The target was the putative host cell surface-exposed lipoprotein Ltp-like HTH region domain-containing protein from the Terrabacteria group.

Target sequence: MKKSLIGMSLVATLMLAGCGTSSTSSPSDKAAEKSETPANNEAKQQDDGVSTEFKSALKKAESYATSMHMSKAGVFDQLTSEYGEKFPLEAAQYAIDNVKADWNANALEKAKSYQESMSMSKEAVRDQLTSEHGEKFTPEEAEYAIQNLGN

Starting minibinder, 90 residues: SGAAQAAADAEQDDNIVTEIDITKNLLAKLEKAFKETMAEIKKVEDRKERRRLRRLAKRAYRREKRFYLSLIRVLKRQLKRLRRRMAARQ

Folding the sequences together gives this model.
């Protein structure tokens, strides 16, 4: 009778939420930026205060956010994923903290693309924009996109 | 003018290729998540509930997979059209 409710909970989590719990844990992470005080690589950090790997992650984030119209969570996922760029978590966090993007505008651009290229209904677009296995926009960003779609 | 258009086309080509790659990565993540879900459902002791959960998981998986495959197909068509325009040797 001690069969784990954890097993049942995992199934429900995957069916309902997927793996969305992993990236919400660093809300006030300014501590991570404080930990990048200059240390050994003065030459690389002295100029920008940022390692080459962190700069590389930021450059990739700019491309994903600006050219691919990805969500903030989607960019982070692509930067860290074993199927993607494989940056360390610290570099990816630095990148999404510093990339300049209009995430609402990105959601709208993705919504337009799906509606036009995939002939999707507004409800299907909303679902795909927030899908844990898809674009991973926030509900607020998806709502902005839907409200501005098809004017 | 001609140089600016060529640069814009090359950037668009790169963007479409990158979007195809990102979509393939999402599909690979979906495949992994589905395998893990099916393995967990196998542990459910109640046979009726196990069958129900398996049906639900397979339906959700097929829907998302179909979406990603359709998106890749659309992107490949867009890329082919772009490359034909670039090759037209204006």
């Amino acid at each position: 009778m001690k069969k784990s409710l954890i097993g049942m909970s995992l199934v429900a989590t995957l069916m309902l939420a997927g793996c969305g719990t992993s990236s919400t844990s660093s809300p006030s992470d300014k501590a991570a930026e404080k930990s990048e005080t200059p240390a050994n690589n003065e030459a690389k950090q002295q100029d920008d205060g940022v390692s080459t790997e962190f700069k590389s992650a930021l450059k990739k984030a700019e491309s994903y956010a600006t050219s691919m119209h990805m969500s903030k969570a989607g960019v982070f996922d692509q930067l860290t994923s074993e199927y993607g760029e494989k940056f360390p978590l610290e570099a990816a966090q630095y990148a999404i903290d510093n990339v300049k993007a209009d995430w609402n505008a990105n959601a709208l651009e993705k919504a337009k693309s799906y509606q036009e290229s995939m002939s999707m209904s507004k409800e299907a677009v909303r679902d795909q924009l927030t899908s844990e296995h898809g674009e991973k926009f926030t509900p607020e960003e998806a709502e902005y996109a839907i409200q501005n779609l098809g004017n | 003018s001609g140089a600016a258009q060529a640069a814009a086309d090359a950037e668009q080509d790169d963007n479409i290729v990158t979007e195809i790659d990102i979509t393939k990565n999402l599909l690979a993540k979906l495949e992994k998540a589905f395998k893990e879900t099916m393995a967990e459902i196998k542990k459910v002791e109640d046979r009726k509930e196990r069958r129900r959960l398996r049906r639900l998981a397979k339906r959700a998986y097929r829907r998302e997979k179909r979406f990603y495959l359709s998106l890749i197909r659309v992107l490949k068509r867009q890329l082919k059209r772009l490359r034909r325009r670039m090759a037209a040797r204006q």

Every structure and outcome described here was predicted by computation, and none was measured.

## Mutant 1: A57Y

Ala57, on the binder's second helix, had no steady contact with the target. Swapping it for tyrosine gave a mutant flagged in the predictions as probably looser than the starting design.

The new ring only grazed the target's Leu10 and Thr13. Meanwhile the binder shifted, so that its Thr37 left target Leu14 and its Tyr68 lost a hydrogen bond to the backbone of target Gly134. The added bulk seems to have disturbed existing contacts while offering little in return. The starting design remained the parent sequence.

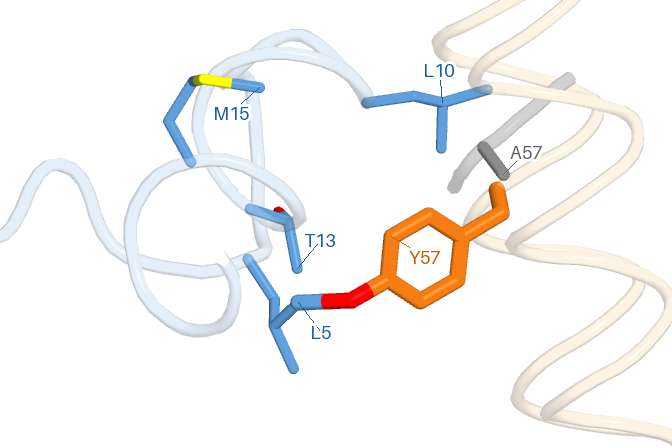
A57Y near target Leu10, Thr13 and Met15, with the old side chain in gray, the new one in orange and target residues in blue. Dashes in these pictures mark polar contacts in a single prediction; the text goes by what most predictions agree on, which may be fewer bonds.

## Mutant 2: T18D

Thr18, on the binder's first helix, rested against the target's Met68. Incorporating T18D was predicted to reduce affinity sharply.

The mutant could not be placed on the target with confidence, leaving no new contacts to inspect. Threonine has a methyl group that suits a methionine neighbor, whereas aspartate carries a charge that is costly to shield from water, and that mismatch may explain the loss. Thr18 stayed.

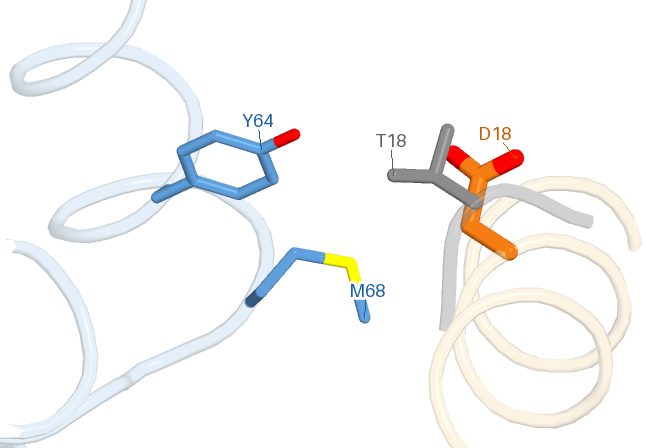
T18D beside the target's Tyr64 and Met68.

## Mutant 3: N15K+L71F

This mutant changed both binder helices. Asn15 on the first lay against target Met68, and Leu71 on the second against target Tyr114 and Met118. For the N15K+L71F mutant, the predicted strength of binding grew.

Phe71 kept the leucine's partners, while Lys15 only brushed target Ser67 and Met68. The pose also shifted, bringing binder Thr37 onto target Met15, and binder Glu19 onto target Met68 and near the like charge of target Glu135. A broad aromatic ring plausibly fits a tyrosine and methionine surface better than leucine does, but neither mutation was made alone, so the credit cannot be divided. Both went into the new parent sequence.

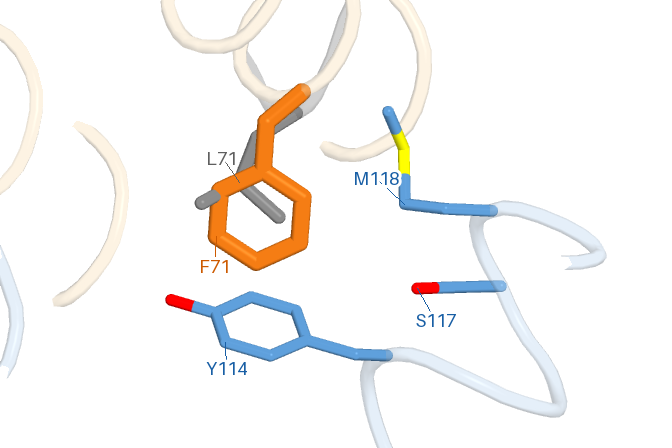
L71F with the target's Tyr114, Ser117 and Met118.

## Mutant 4: K15G

The binder's new Lys15, in light contact with target Ser67 and Met68, was next replaced by glycine. K15G left the binder's modelled hold on the target looser than that of the parent sequence.

Gly15 retained a faint contact with Met68 alone. Little was lost at the interface, so the cause may lie partly in the helix itself, which glycine's flexibility tends to destabilize. Lys15 was kept.

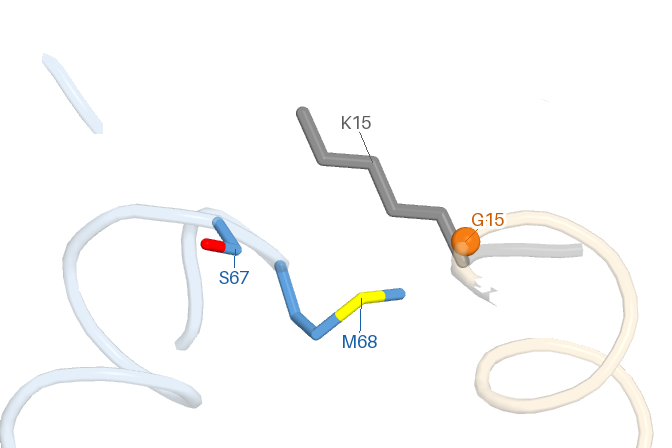
K15G next to the target's Ser67 and Met68.

## Mutant 5: E36L+F67L

Glu36, on the binder's first helix, hardly reached target Gly18. Phe67, on the second, was nestled among the target's Tyr114, Met118, Met120 and Gln128. The predictions marked E36L+F67L as probably looser than the parent sequence.

Leu36 found no steady partner, and Leu67 held on only to Gln128. Binder Thr37 also lost target Met15. The likeliest cause is that leucine could not cover the hydrophobic patch as the ring had, although a cost from E36L cannot be excluded. Neither mutation was retained.

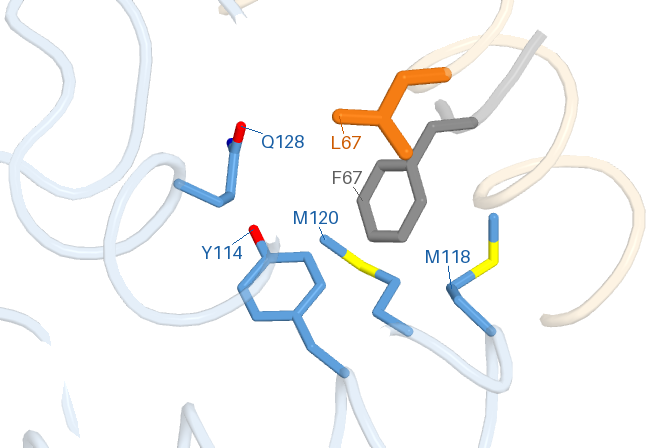
F67L among the target's Tyr114, Met118, Met120 and Gln128.

## Mutant 6: E36Q+E40R

These binder glutamates sat a turn apart on the first helix, with Glu36 skimming target Gly18 and Glu40 leaning on target Leu14. Incorporating E36Q+E40R was not expected to alter affinity appreciably.

Gln36 made no lasting contact. Arg40 lay against target Gly18 and hydrogen-bonded to the target backbone at Ala17 and Gly18. Such bonds compete with water, and they may have done no more than make up for the Leu14 contact they replaced. The parent sequence was unchanged.

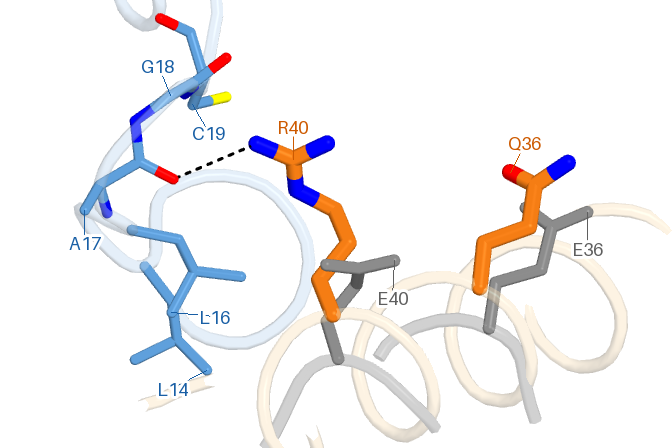
E36Q+E40R near the target's Leu14, Ala17 and Gly18.

## Mutant 7: A57D

In the current parent sequence, binder Ala57 just reached the target's Val11. For the A57D mutant, the computed strength of binding persisted at about the same level.

Asp57 touched Val11 just as lightly. The binder moved, gaining a hydrogen bond from its Tyr68 to target Gln128 and losing the contact between its Thr37 and target Met15. A small charged side chain was probably tolerated because this position was so little buried, and the changes elsewhere may have cancelled out. Ala57 was kept.

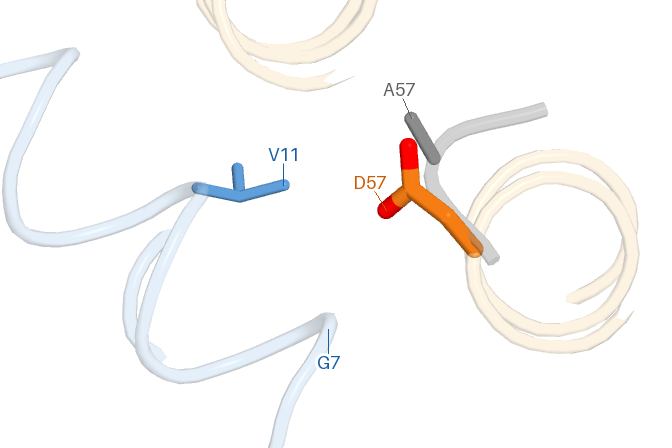
A57D beside the target's Gly7 and Val11.

## Mutant 8: I22A

Ile22, on the binder's first helix, fitted against a cluster formed by target Tyr64, Met68 and Met70. Trimming it to alanine left the predicted hold on the target far looser than that of the parent sequence.

No reliable bound arrangement emerged. Alanine's lone methyl group presumably could not fill the space that the branched isoleucine had occupied, which suggests that Ile22 was a hydrophobic anchor for the interface. The mutation was dropped.

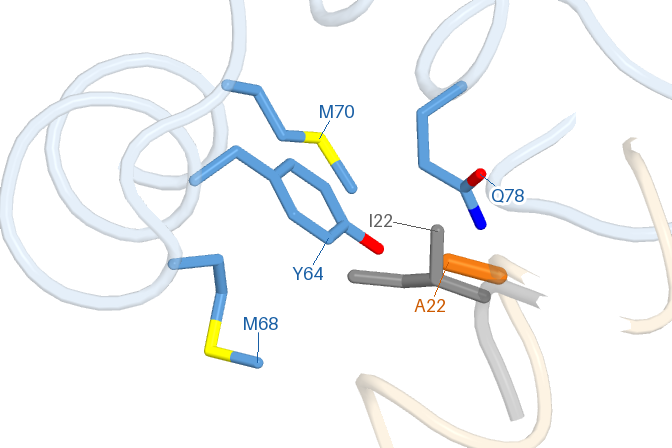
I22A with the target's Tyr64, Met68, Met70 and Gln78.

## Mutant 9: F34Y+F71V

Phe34, on the binder's first helix, made glancing contact with target Met15, while binder Phe71 covered target Tyr114 and Met118. F34Y+F71V was flagged by the modelling as probably much looser than the parent sequence.

Tyr34 settled more fully onto Met15, but Val71 reached only Met118. Elsewhere, binder Glu19 moved away from target Met68 and Glu135, and binder Leu26 came off target Gly134. Valine was probably too short to stand in for the ring, though this pair alone could not show how much each mutation cost. Both were discarded.

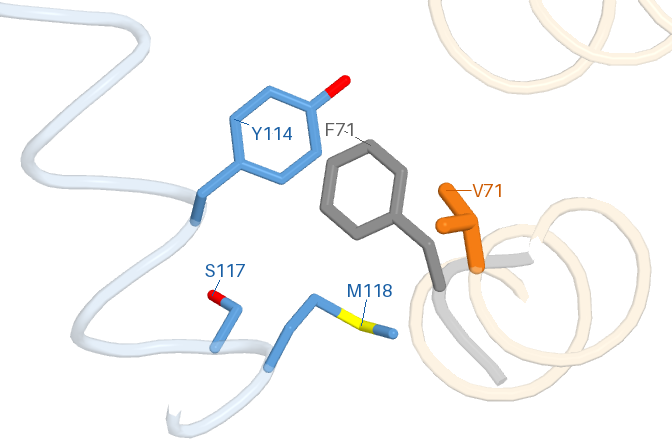
F71V, from the double mutant, with the target's Tyr114, Ser117 and Met118.

## Mutant 10: L26R

Leu26, on the binder's first helix, sat against Gly134 in a target loop. Incorporating L26R was predicted to boost affinity.

Arg26 preserved that contact and added a hydrogen bond to the Gly134 backbone. It also lay along target Glu135 and formed a salt bridge with it. The pose shifted, and binder Thr37 lost target Met15. Arginine seems well matched to this loop because its long stem can pack as leucine did, while its positive tip meets both a backbone carbonyl and an acidic side chain. L26R joined the parent sequence.

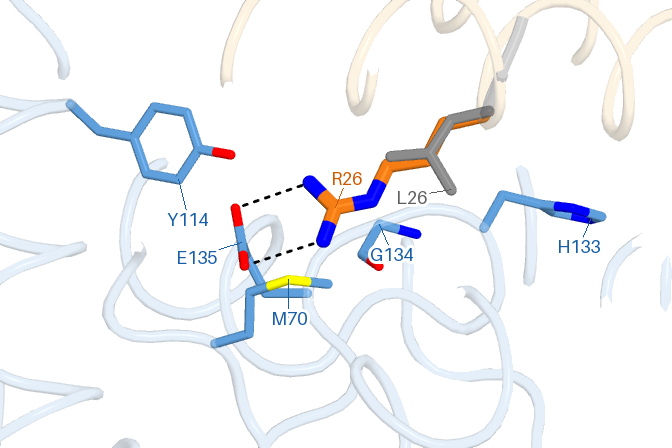
L26R beside the target's His133, Gly134 and Glu135.

## Mutant 11: N25L+A57M

Asn25, on the binder's first helix, rested on target Tyr83 and hydrogen-bonded to its backbone. Binder Ala57 by now lay against target Leu14. For the N25L+A57M mutant, the predicted strength of binding shrank greatly.

Leu25 still touched Tyr83 but could not make the hydrogen bond, and Met57 contacted target Leu14 and Met15. Binder Lys29 slipped off Tyr83, and binder Lys32 lost a salt bridge with target Glu82. The losses clustered on one target loop, hinting that Asn25 had helped to organize those contacts. Extra bulk at position 57 may also have hurt, as it seemed to with tyrosine. Neither mutation was carried forward.

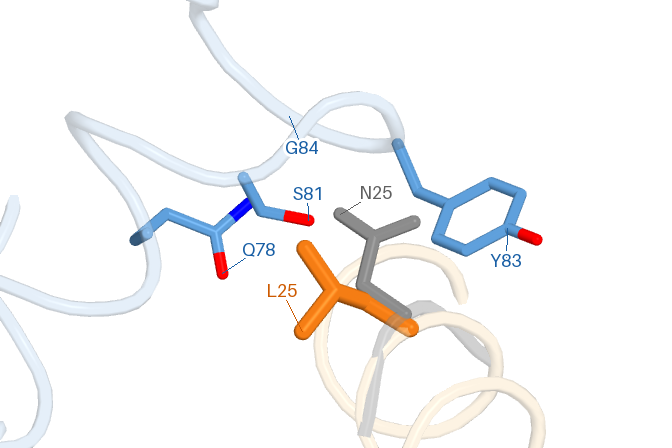
N25L near the target's Gln78, Ser81, Tyr83 and Gly84.

## Mutant 12: F71V

Binder Phe71, still against target Tyr114 and Met118, was now changed to valine on its own. F71V left the computed hold on the target looser than that of the parent sequence.

Val71 again kept Met118 and lost Tyr114. The binder shifted and its Gln78 gained a hydrogen bond to target Ser117, which apparently did not compensate. This supports the idea that position 71 needs enough reach to span the patch. The drop was smaller than with F34Y+F71V, but the parent sequence had changed in between, so the difference cannot be assigned to F34Y. Phe71 stayed.

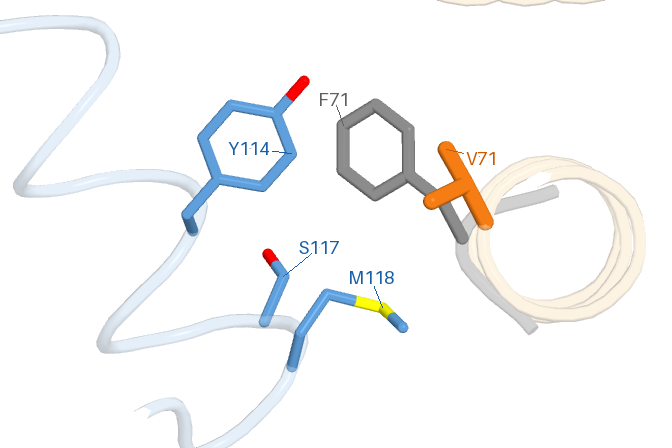
F71V alone, with the target's Tyr114, Ser117 and Met118.

## Mutant 13: E19T+F67Y

Glu19, on the binder's first helix, touched target Met68 and formed a salt bridge with target Lys110, while sitting close to the negative charge of target Glu135. Binder Phe67 contacted target Tyr114, Met118, Met120 and Gln128. The predictions flagged E19T+F67Y as probably far looser than the parent sequence.

Tyr67 kept all of the phenylalanine's partners, whereas Thr19 lost the salt bridge and only grazed Met68. That points toward E19T, with any relief from charge repulsion too small to help. However, burying the new tyrosine hydroxyl could also have been costly. The pair was not kept.

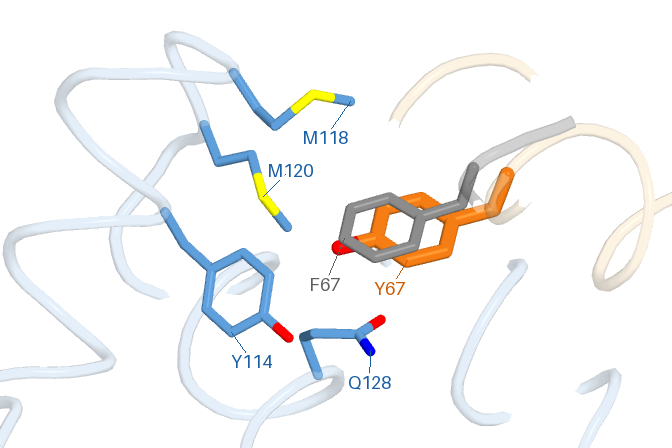
F67Y among the target's Tyr114, Met118, Met120 and Gln128.

## Mutant 14: Y68H

Tyr68, on the binder's second helix, hydrogen-bonded to the target backbone at His133 and Gly134. Incorporating Y68H was expected to raise affinity.

His68 kept only the bond to His133, so the contacts do not explain the gain. One possibility is that a smaller polar ring sat more comfortably beside a loop that binder Arg26 also engaged. Y68H entered the parent sequence.

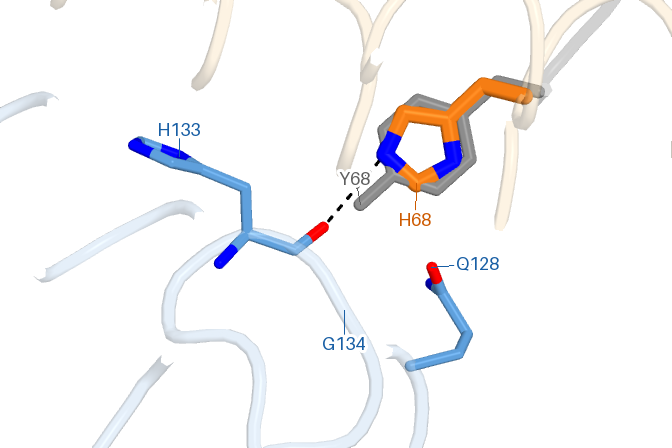
Y68H beside the target's Gln128, His133 and Gly134.

## Mutant 15: K15Q

Binder Lys15 had by this point settled against target Met68. For the K15Q mutant, the modelled strength of binding stayed about the same.

Gln15 made the same contact, so the positive charge appeared dispensable. Together with the glycine result, this suggests that a long, helix-friendly side chain was what mattered. Lys15 remained in place.

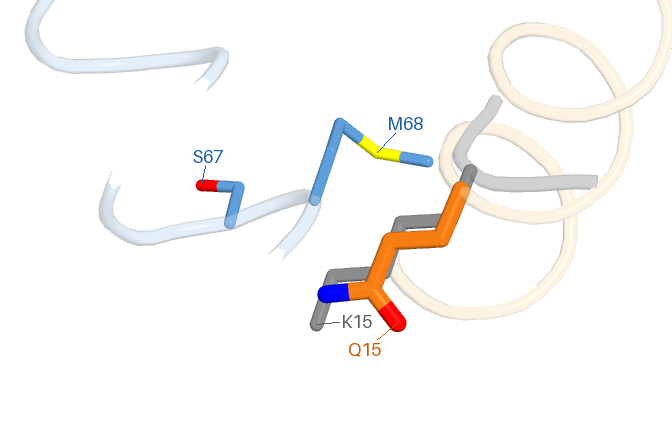
K15Q next to the target's Ser67 and Met68.

## The final design

The best design was mutant 14, which carried N15K+L26R+Y68H+L71F. It had a confidently modelled interface and was predicted to bind far better than the starting design.

Final sequence: SGAAQAAADAEQDDKIVTEIDITKNRLAKLEKAFKETMAEIKKVEDRKERRRLRRLAKRAYRREKRFHLSFIRVLKRQLKRLRRRMAARQ

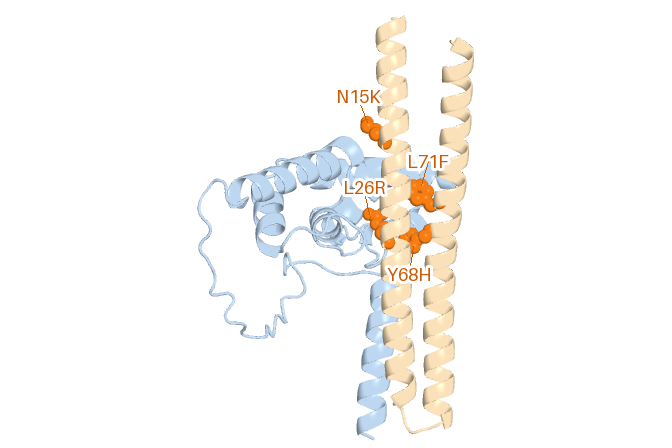
The final complex, with the target in pale blue, the binder in pale orange and the side chains that differ from the start as orange spheres.

## What this target wants from a binder

The predictions favored good coverage of two hydrophobic patches. At the target's Tyr64, Met68 and Met70, they favored a bulky hydrophobic residue such as Ile22 on the binder, supported by an uncharged Thr18 and a lysine or glutamine at position 15. Around the target's Tyr114 and Met118, the best designs had phenylalanine at binder positions 67 and 71.

Beside these patches, the favored designs matched the target's charges and exposed loops. The clearest case was binder Arg26, which engaged target Gly134 and Glu135, while histidine was preferred to tyrosine at binder position 68, next to the same loop. The final binder also paired its Glu19, Lys29 and Lys32 with target Lys110, Asp77 and Glu82, respectively. Its Asn25 rested on target Tyr83 and hydrogen-bonded to target Gln78 and Ser81.

The predictions argued against shrinking binder positions 22 or 71, and against aspartate at 18, glycine at 15 or tyrosine at 57. Replacing binder Glu19, Asn25 or Phe67 also looked risky, though that evidence came only from double mutants. New contacts with the target's N-terminal stretch, made from binder positions 34, 40 or 57, brought no predicted gain in the mutants tried.